Scientist: How does a small helical binder grip a surface where greasy leucines, isoleucines and alanines lie among lysine, arginine and polar amides? It has to cover the nonpolar side chains without leaving the polar ones stranded. That is the problem on this DUF4142 domain-containing protein from Arundinibacter roseus, and the starting design is a 68-residue minibinder.

Target: MKHVKIFFISLLTLLLFNSCQEKQIDELVLLDSDRAFAVAAAEGWQLETQMSQLAQSNGITPQVRAYGKQLVSDYSQKRQGLRELAKAKNISLPTNLGSLSQQKYDSLTRIHGSAFDIALANAMARSHQRMYVLFERQSLDGTDTEIKSWAAEQLPALNKRLELVKSLQSAE

Starting binder: MSEEEEDERMKRHARRVLRELKEDRGPLSPEERERLLSTAEGGIFLYQDNPEIVELLREVIREVRARR

Colleague: Nothing here is measured in a lab: the structures and the effect of each edit are computed predictions. The site is mostly helical, and its residues are numbered from 100 upward, so every lower number we mention belongs to the binder. Each trial is compared with the parent sequence, the best design up to that point.

Scientist: What happens with T39M+F45Q?

Colleague: It is predicted to diminish binding sharply, and no reliable bound structure emerges. Both positions lie in the binder's second helix. T39 hydrogen-bonds to the target backbone at R110 and H112 and rests against I111, while F45 covers Q103, K104 and S107. Losing either threonine's compact fit or the aromatic ring could be responsible.

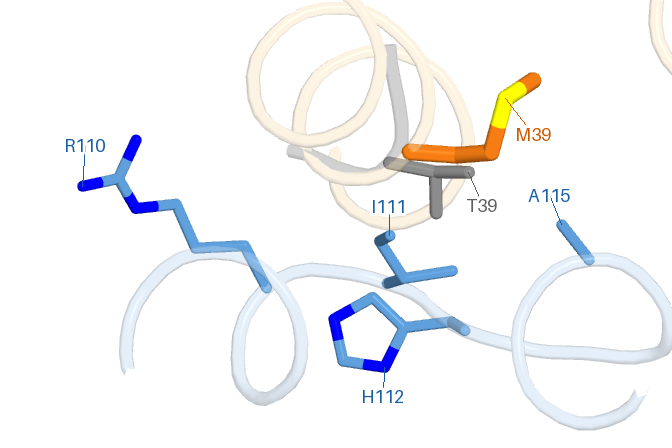
T39M overlaid on the parent's pose near target R110, I111 and H112, with the old side chain gray, the new one orange and target residues blue. These views use one predicted model apiece and draw its polar contacts as dashes; the discussion ignores those that don't recur across predictions.

Scientist: And E6T+H13M+S38Q?

Colleague: These are predicted to be very damaging, again leaving the pose uncertain. In the first helix, E6 forms a salt bridge with target R126 and hydrogen bonds with N122 and Q169, and H13 lies against S114, A115 and I118. S38, in the second helix, bonds to the backbone of R110. With all three changed, no single cause stands out.

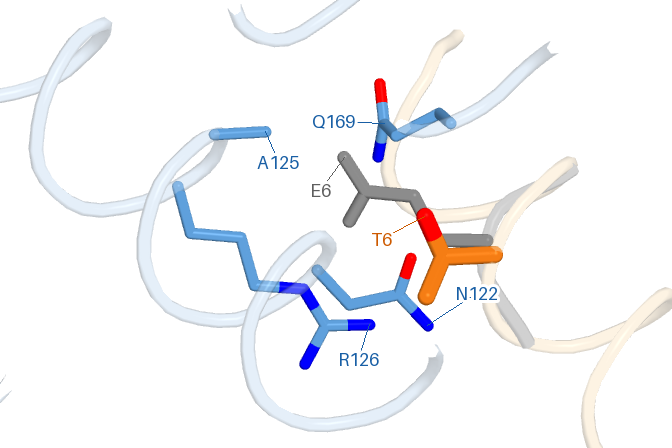
E6T overlaid on the parent's pose beside target N122, R126 and Q169.

Scientist: What about E8R+R9K+Y47F?

Colleague: The combination is predicted to boost binding, and it becomes the parent sequence. K9 keeps arginine's packing on target I118 and its bond to the Q169 backbone, adds one to the A171 backbone, and gives up the salt bridge with E172. F47 loses tyrosine's hydrogen bond to N122 but packs against N122 and A119, a surface that plausibly suits a plain ring. R8 makes no lasting contact. Nearby, E6 loses its salt bridge and settles against I118 and A121. The credit belongs to the set.

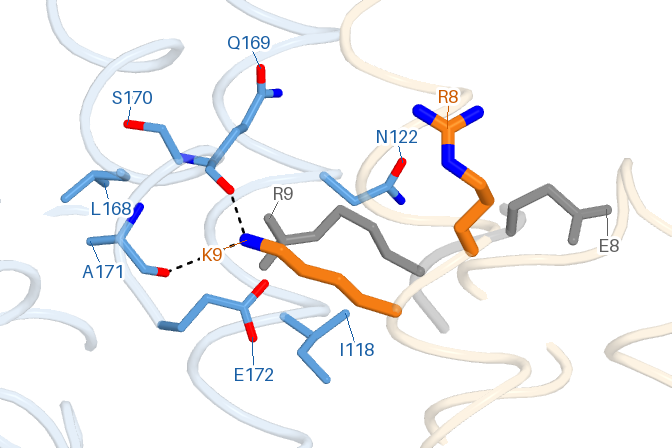
R9K and E8R with target I118, Q169, A171 and E172.

Scientist: How does S2A+K9H fare?

Colleague: A large drop in binding is predicted, and the binder shifts position. S2, in the opening loop, had been hydrogen-bonding to target Q169, and alanine loses that contact. H9 still touches I118 and Q169 but makes neither of lysine's backbone bonds, perhaps because a short, rigid ring cannot reach those carbonyls.

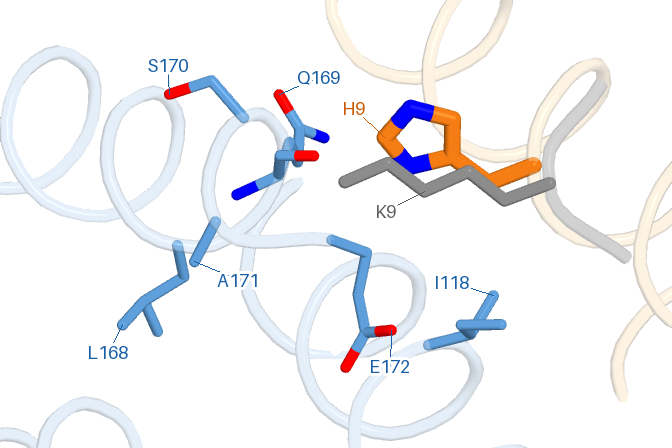
K9H with target I118, Q169 and A171.

Scientist: What does E5L+R16Y+S38E do?

Colleague: It is predicted to be tolerated, with no real gain, so the parent sequence stays. Positions 5 and 16 only grazed the target and now have no stable contact. E38 exchanges serine's bond to the R110 backbone for packing on R110 and a hydrogen bond to H112, while binder E41 gains a salt bridge with R110. New polar contacts may simply offset those lost.

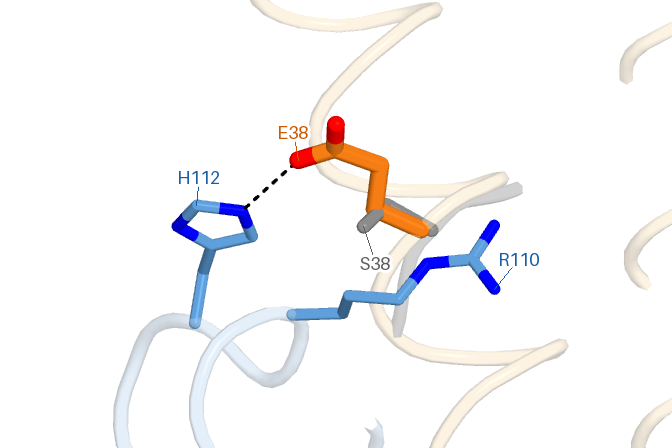
S38E beside target R110 and H112.

Scientist: How about E3D+E6L?

Colleague: This pair is predicted to be advantageous and is carried forward. The shorter D3, in the opening loop, loses its salt bridge and only brushes target R126. L6 lies against A121, N122 and Q169, without glutamate's hydrogen bond to Q169. Removing a charge from a partly covered spot may help, since charges are costly to strip of water, but neither edit is tested alone.

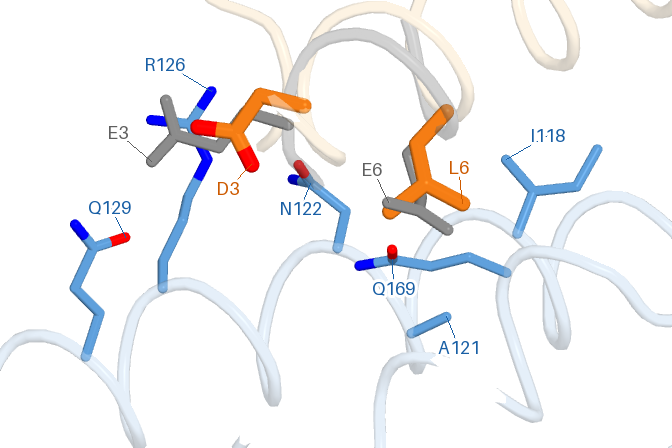
E6L and E3D with target A121, N122, R126 and Q169.

Scientist: What comes of G43R+F47H+D49T?

Colleague: Predicted binding falls steeply, with no dependable pose. G43 sits close to target I111, where a long, charged arginine may not fit. Histidine puts a polar ring where F47 meets A119, and threonine cannot keep the salt bridge that D49, in the loop after the second helix, makes with R126. Any of these could matter.

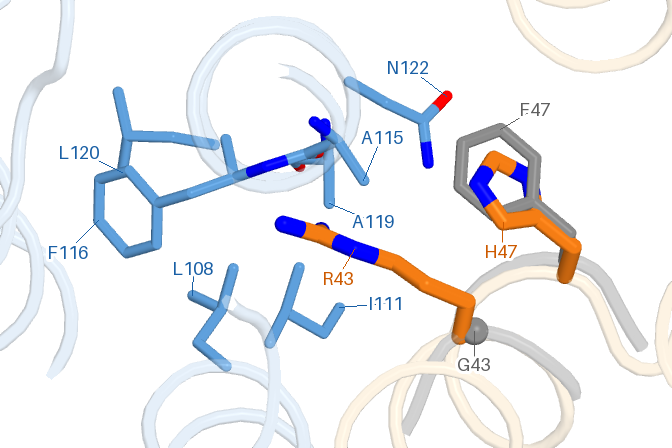
G43R and F47H overlaid on the parent's pose near target I111, A119 and N122.

Scientist: And E5F+L6A+F45R?

Colleague: They are predicted to be strongly damaging. F5 gains packing on target Q169 and S170, but A6 touches only N122. R45 merely skims S107, where phenylalanine covered Q103, K104 and S107, and neighboring L46 loses K104. A positive charge beside that lysine is a plausible culprit, though it is not isolated.

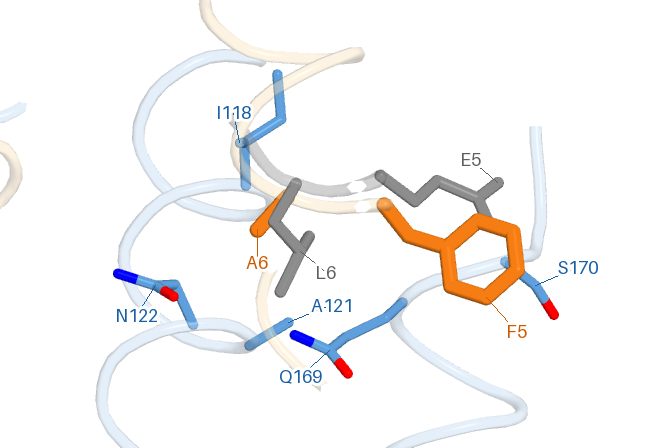
L6A and E5F with target A121, N122, Q169 and S170.

Scientist: What is the result for L6S+H13L+F47Y?

Colleague: The set is predicted to diminish binding greatly. S6 keeps only the contact with target N122. L13 adds S114 to histidine's contact with A115, while Y47 holds A119 but loses N122. There are gains elsewhere, including a salt bridge from D3 to R126, so the contacts do not pinpoint the problem.

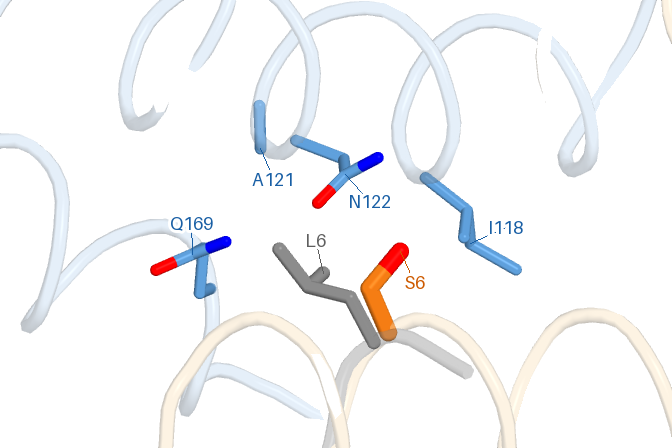
L6S with target A121, N122 and Q169.

Scientist: What does R35E do?

Colleague: On its own, it is predicted to cause a large loss of binding. Both arginine and glutamate at this second-helix position lie against target H112, so the contacts do not explain it. Arginine's length, flat guanidinium group or charge may matter, either against the histidine or within the binder.

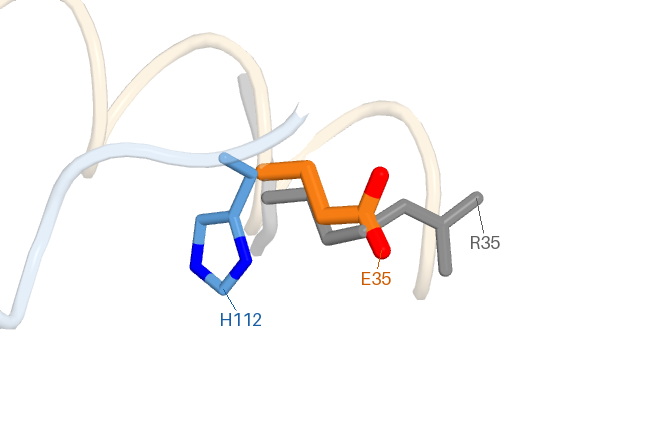
R35E beside target H112.

Scientist: How does E5D+L6P+L46M compare?

Colleague: Predicted binding is essentially unchanged, and the edits are not kept. M46 covers target K104, S107 and L108 just as leucine does, consistent with one flexible nonpolar chain replacing another. D5 has no stable contact, and P6 touches only N122. Proline may be acceptable because it is near the start of the helix, where it disrupts less backbone bonding.

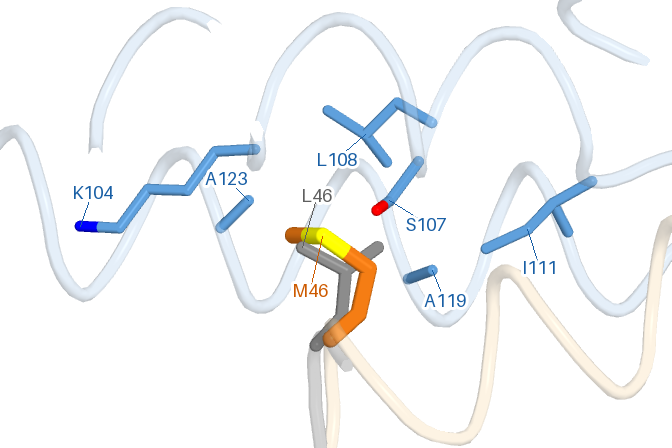
L46M with target K104, S107 and L108.

Scientist: What about S38I?

Colleague: It is predicted to be severely damaging, and the complex no longer has a trustworthy pose. Serine packs against target R110 and hydrogen-bonds to its backbone. Isoleucine is branched and has no polar group in its side chain. Since the glutamate variant is tolerated, size alone seems an unlikely explanation, and branching or lost hydrogen bonding fits better.

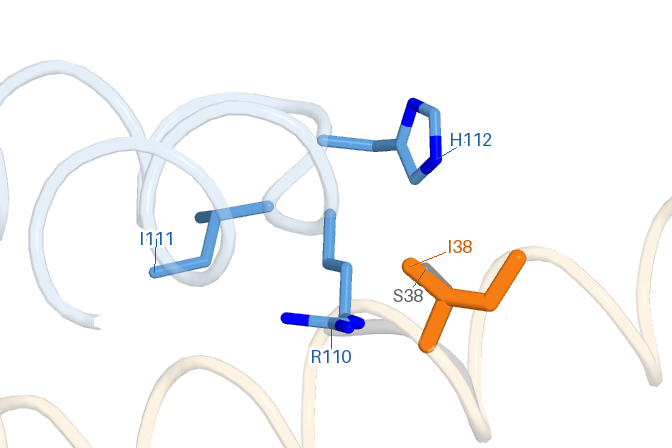
S38I overlaid on the parent's pose near target R110, I111 and H112.

Scientist: And E34N+S38Y+F47Q?

Colleague: Here the prediction is much weaker binding, without a settled pose. E34 has no lasting target contact to lose. Tyrosine may crowd the R110 region, and glutamine removes the ring that covers A119 and N122. Their effects cannot be separated.

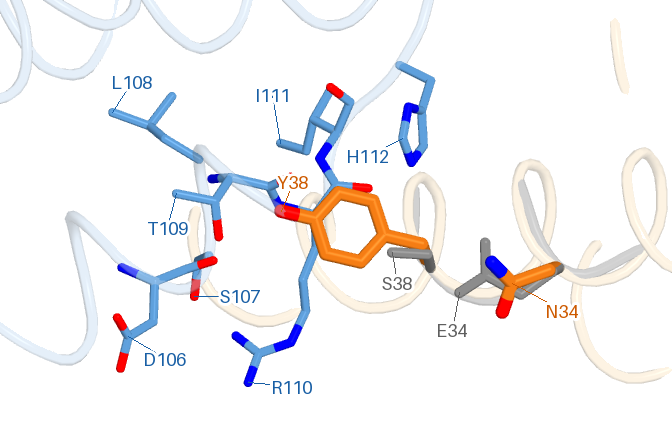
S38Y and E34N overlaid on the parent's pose near target R110, I111 and H112.

Scientist: What happens with L6S by itself?

Colleague: It is predicted to boost binding, giving a new parent sequence. Serine gives up leucine's packing on target A121 and Q169, keeps N122, and hydrogen-bonds to Q169. A small, neutral hydroxyl seems to suit these amides. That suggests the earlier loss with L6S+H13L+F47Y comes from H13L, F47Y or the combination, where S6 makes no such bond.

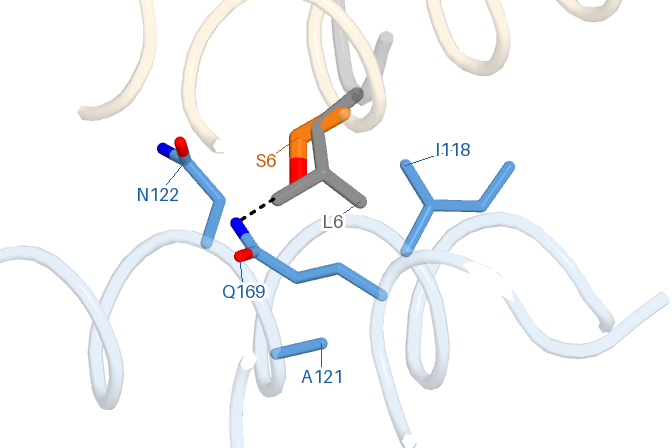
L6S with target A121, N122 and Q169.

Scientist: How does E5V+R35A+V60I turn out?

Colleague: A steep decline in binding is predicted, along with a shifted pose. V5 still touches target Q169, A35 still touches H112, and position 60, in the third helix, has no stable target contact either way. The contacts explain little, although the R35E result makes the loss of arginine a suspect.

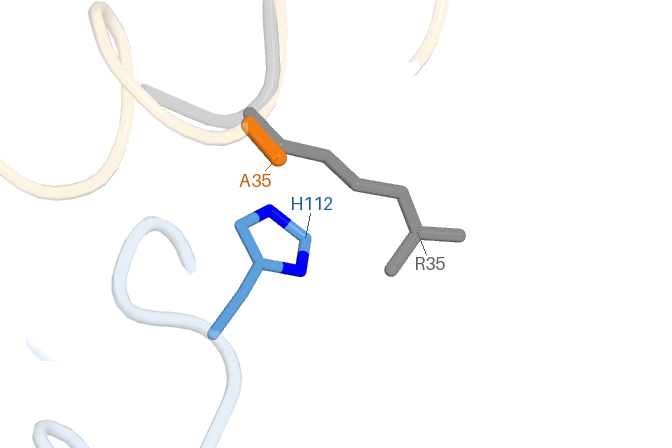
R35A beside target H112.

Scientist: What of S6N+H13M+F47W?

Colleague: Together they are predicted to be highly damaging, and no convincing pose remains. The edits replace serine's hydroxyl at target Q169, histidine's ring on A115, and phenylalanine's fit on A119 and N122. Tryptophan may be too bulky there, but the blame cannot be assigned.

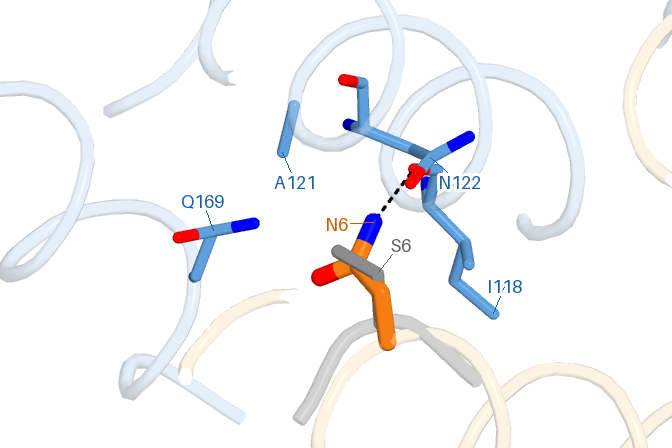
S6N with target N122 and Q169.

Scientist: And M1S+R35S+D49Q?

Colleague: This trial is predicted to diminish binding drastically, leaving the binder's placement unresolved. M1 has no lasting contact in the parent sequence. The likelier causes are losing R35 against target H112 and neutralizing D49, whose charge pairs with R126.

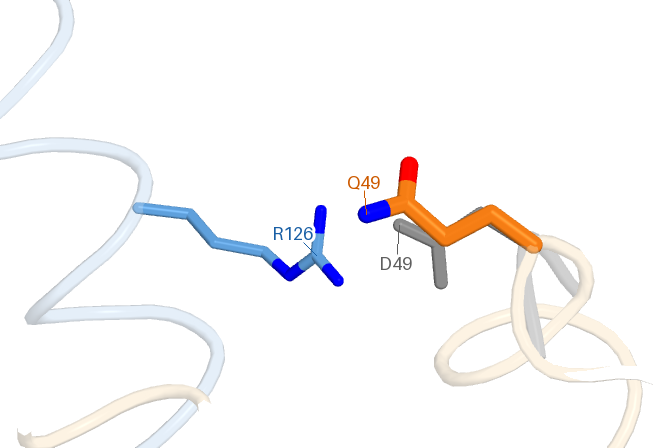
D49Q overlaid on the parent's pose beside target R126.

Scientist: What does E5V+G43V+L57N give?

Colleague: It is predicted to be advantageous, and all three edits enter the parent sequence. V43 packs against target I111, which glycine hardly reached, and binder M10 gains contact with A119. V5 touches Q169 as glutamate did, and N57, in the third helix, makes no stable target contact. Filling the gap beside I111 with a small nonpolar group is an appealing explanation, but remains an inference.

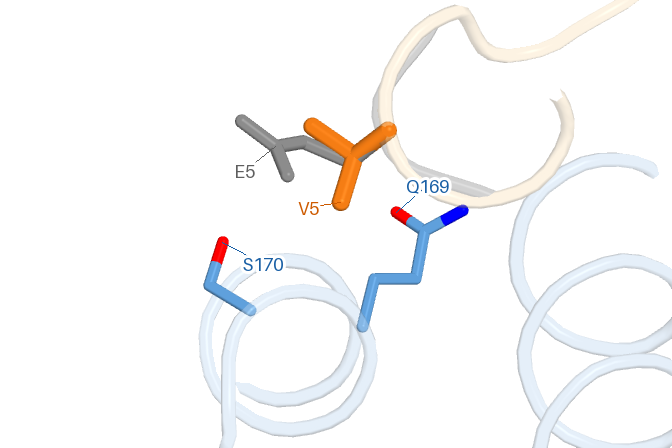
E5V with target Q169 and S170.

Scientist: What about M10K?

Colleague: That edit is predicted to be very damaging, and a reliable pose is lost. M10, in the first helix, lies across target A115, I118 and A119. Lysine is similarly long and flexible, but it would probably bury a charge on a nonpolar patch with nothing to pair with.

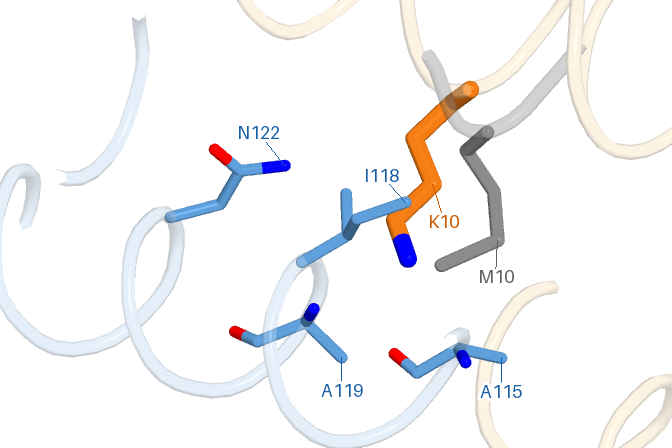
M10K with target A115, I118 and A119.

Scientist: Which design is best overall?

Colleague: The one carrying E3D+E5V+E6S+E8R+R9K+G43V+Y47F+L57N relative to the start. It is predicted to bind far better than the starting design, with a confidently modelled interface.

Final binder: MSDEVSDRKMKRHARRVLRELKEDRGPLSPEERERLLSTAEGVIFLFQDNPEIVELNREVIREVRARR

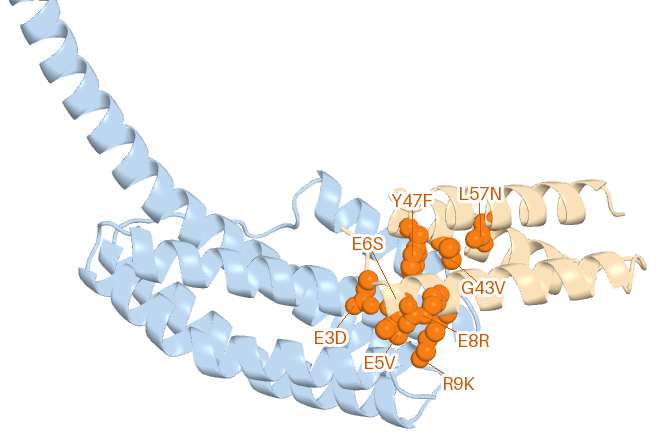
The whole final complex, with the target pale blue, the binder pale orange and side chains that differ from the start as orange spheres.

Scientist: So what does this target want from a binder?

Colleague: The predictions favor nonpolar coverage bordered by well-placed polar groups. On the binder, that means M10 over target A115, I118 and A119, a small hydrophobe such as V43 against I111, F47 on A119 and N122, F45 across Q103, K104 and S107, and leucine or methionine at 46 by L108. H13 rests on A115. Around these, S6 bonds to Q169, K9 to the backbone of Q169 and A171, and S38 and T39 to the backbone from R110 to H112, while R35 lies against H112 and D49 pairs with R126.

Single edits give the clearest guidance: the predictions favor serine over leucine at 6, and disfavor lysine at 10, glutamate at 35 and isoleucine at 38. Combined edits suggest, less firmly, avoiding polar or bulkier replacements for F45 and F47, arginine at 43, and the loss of K9, H13, T39 or D49.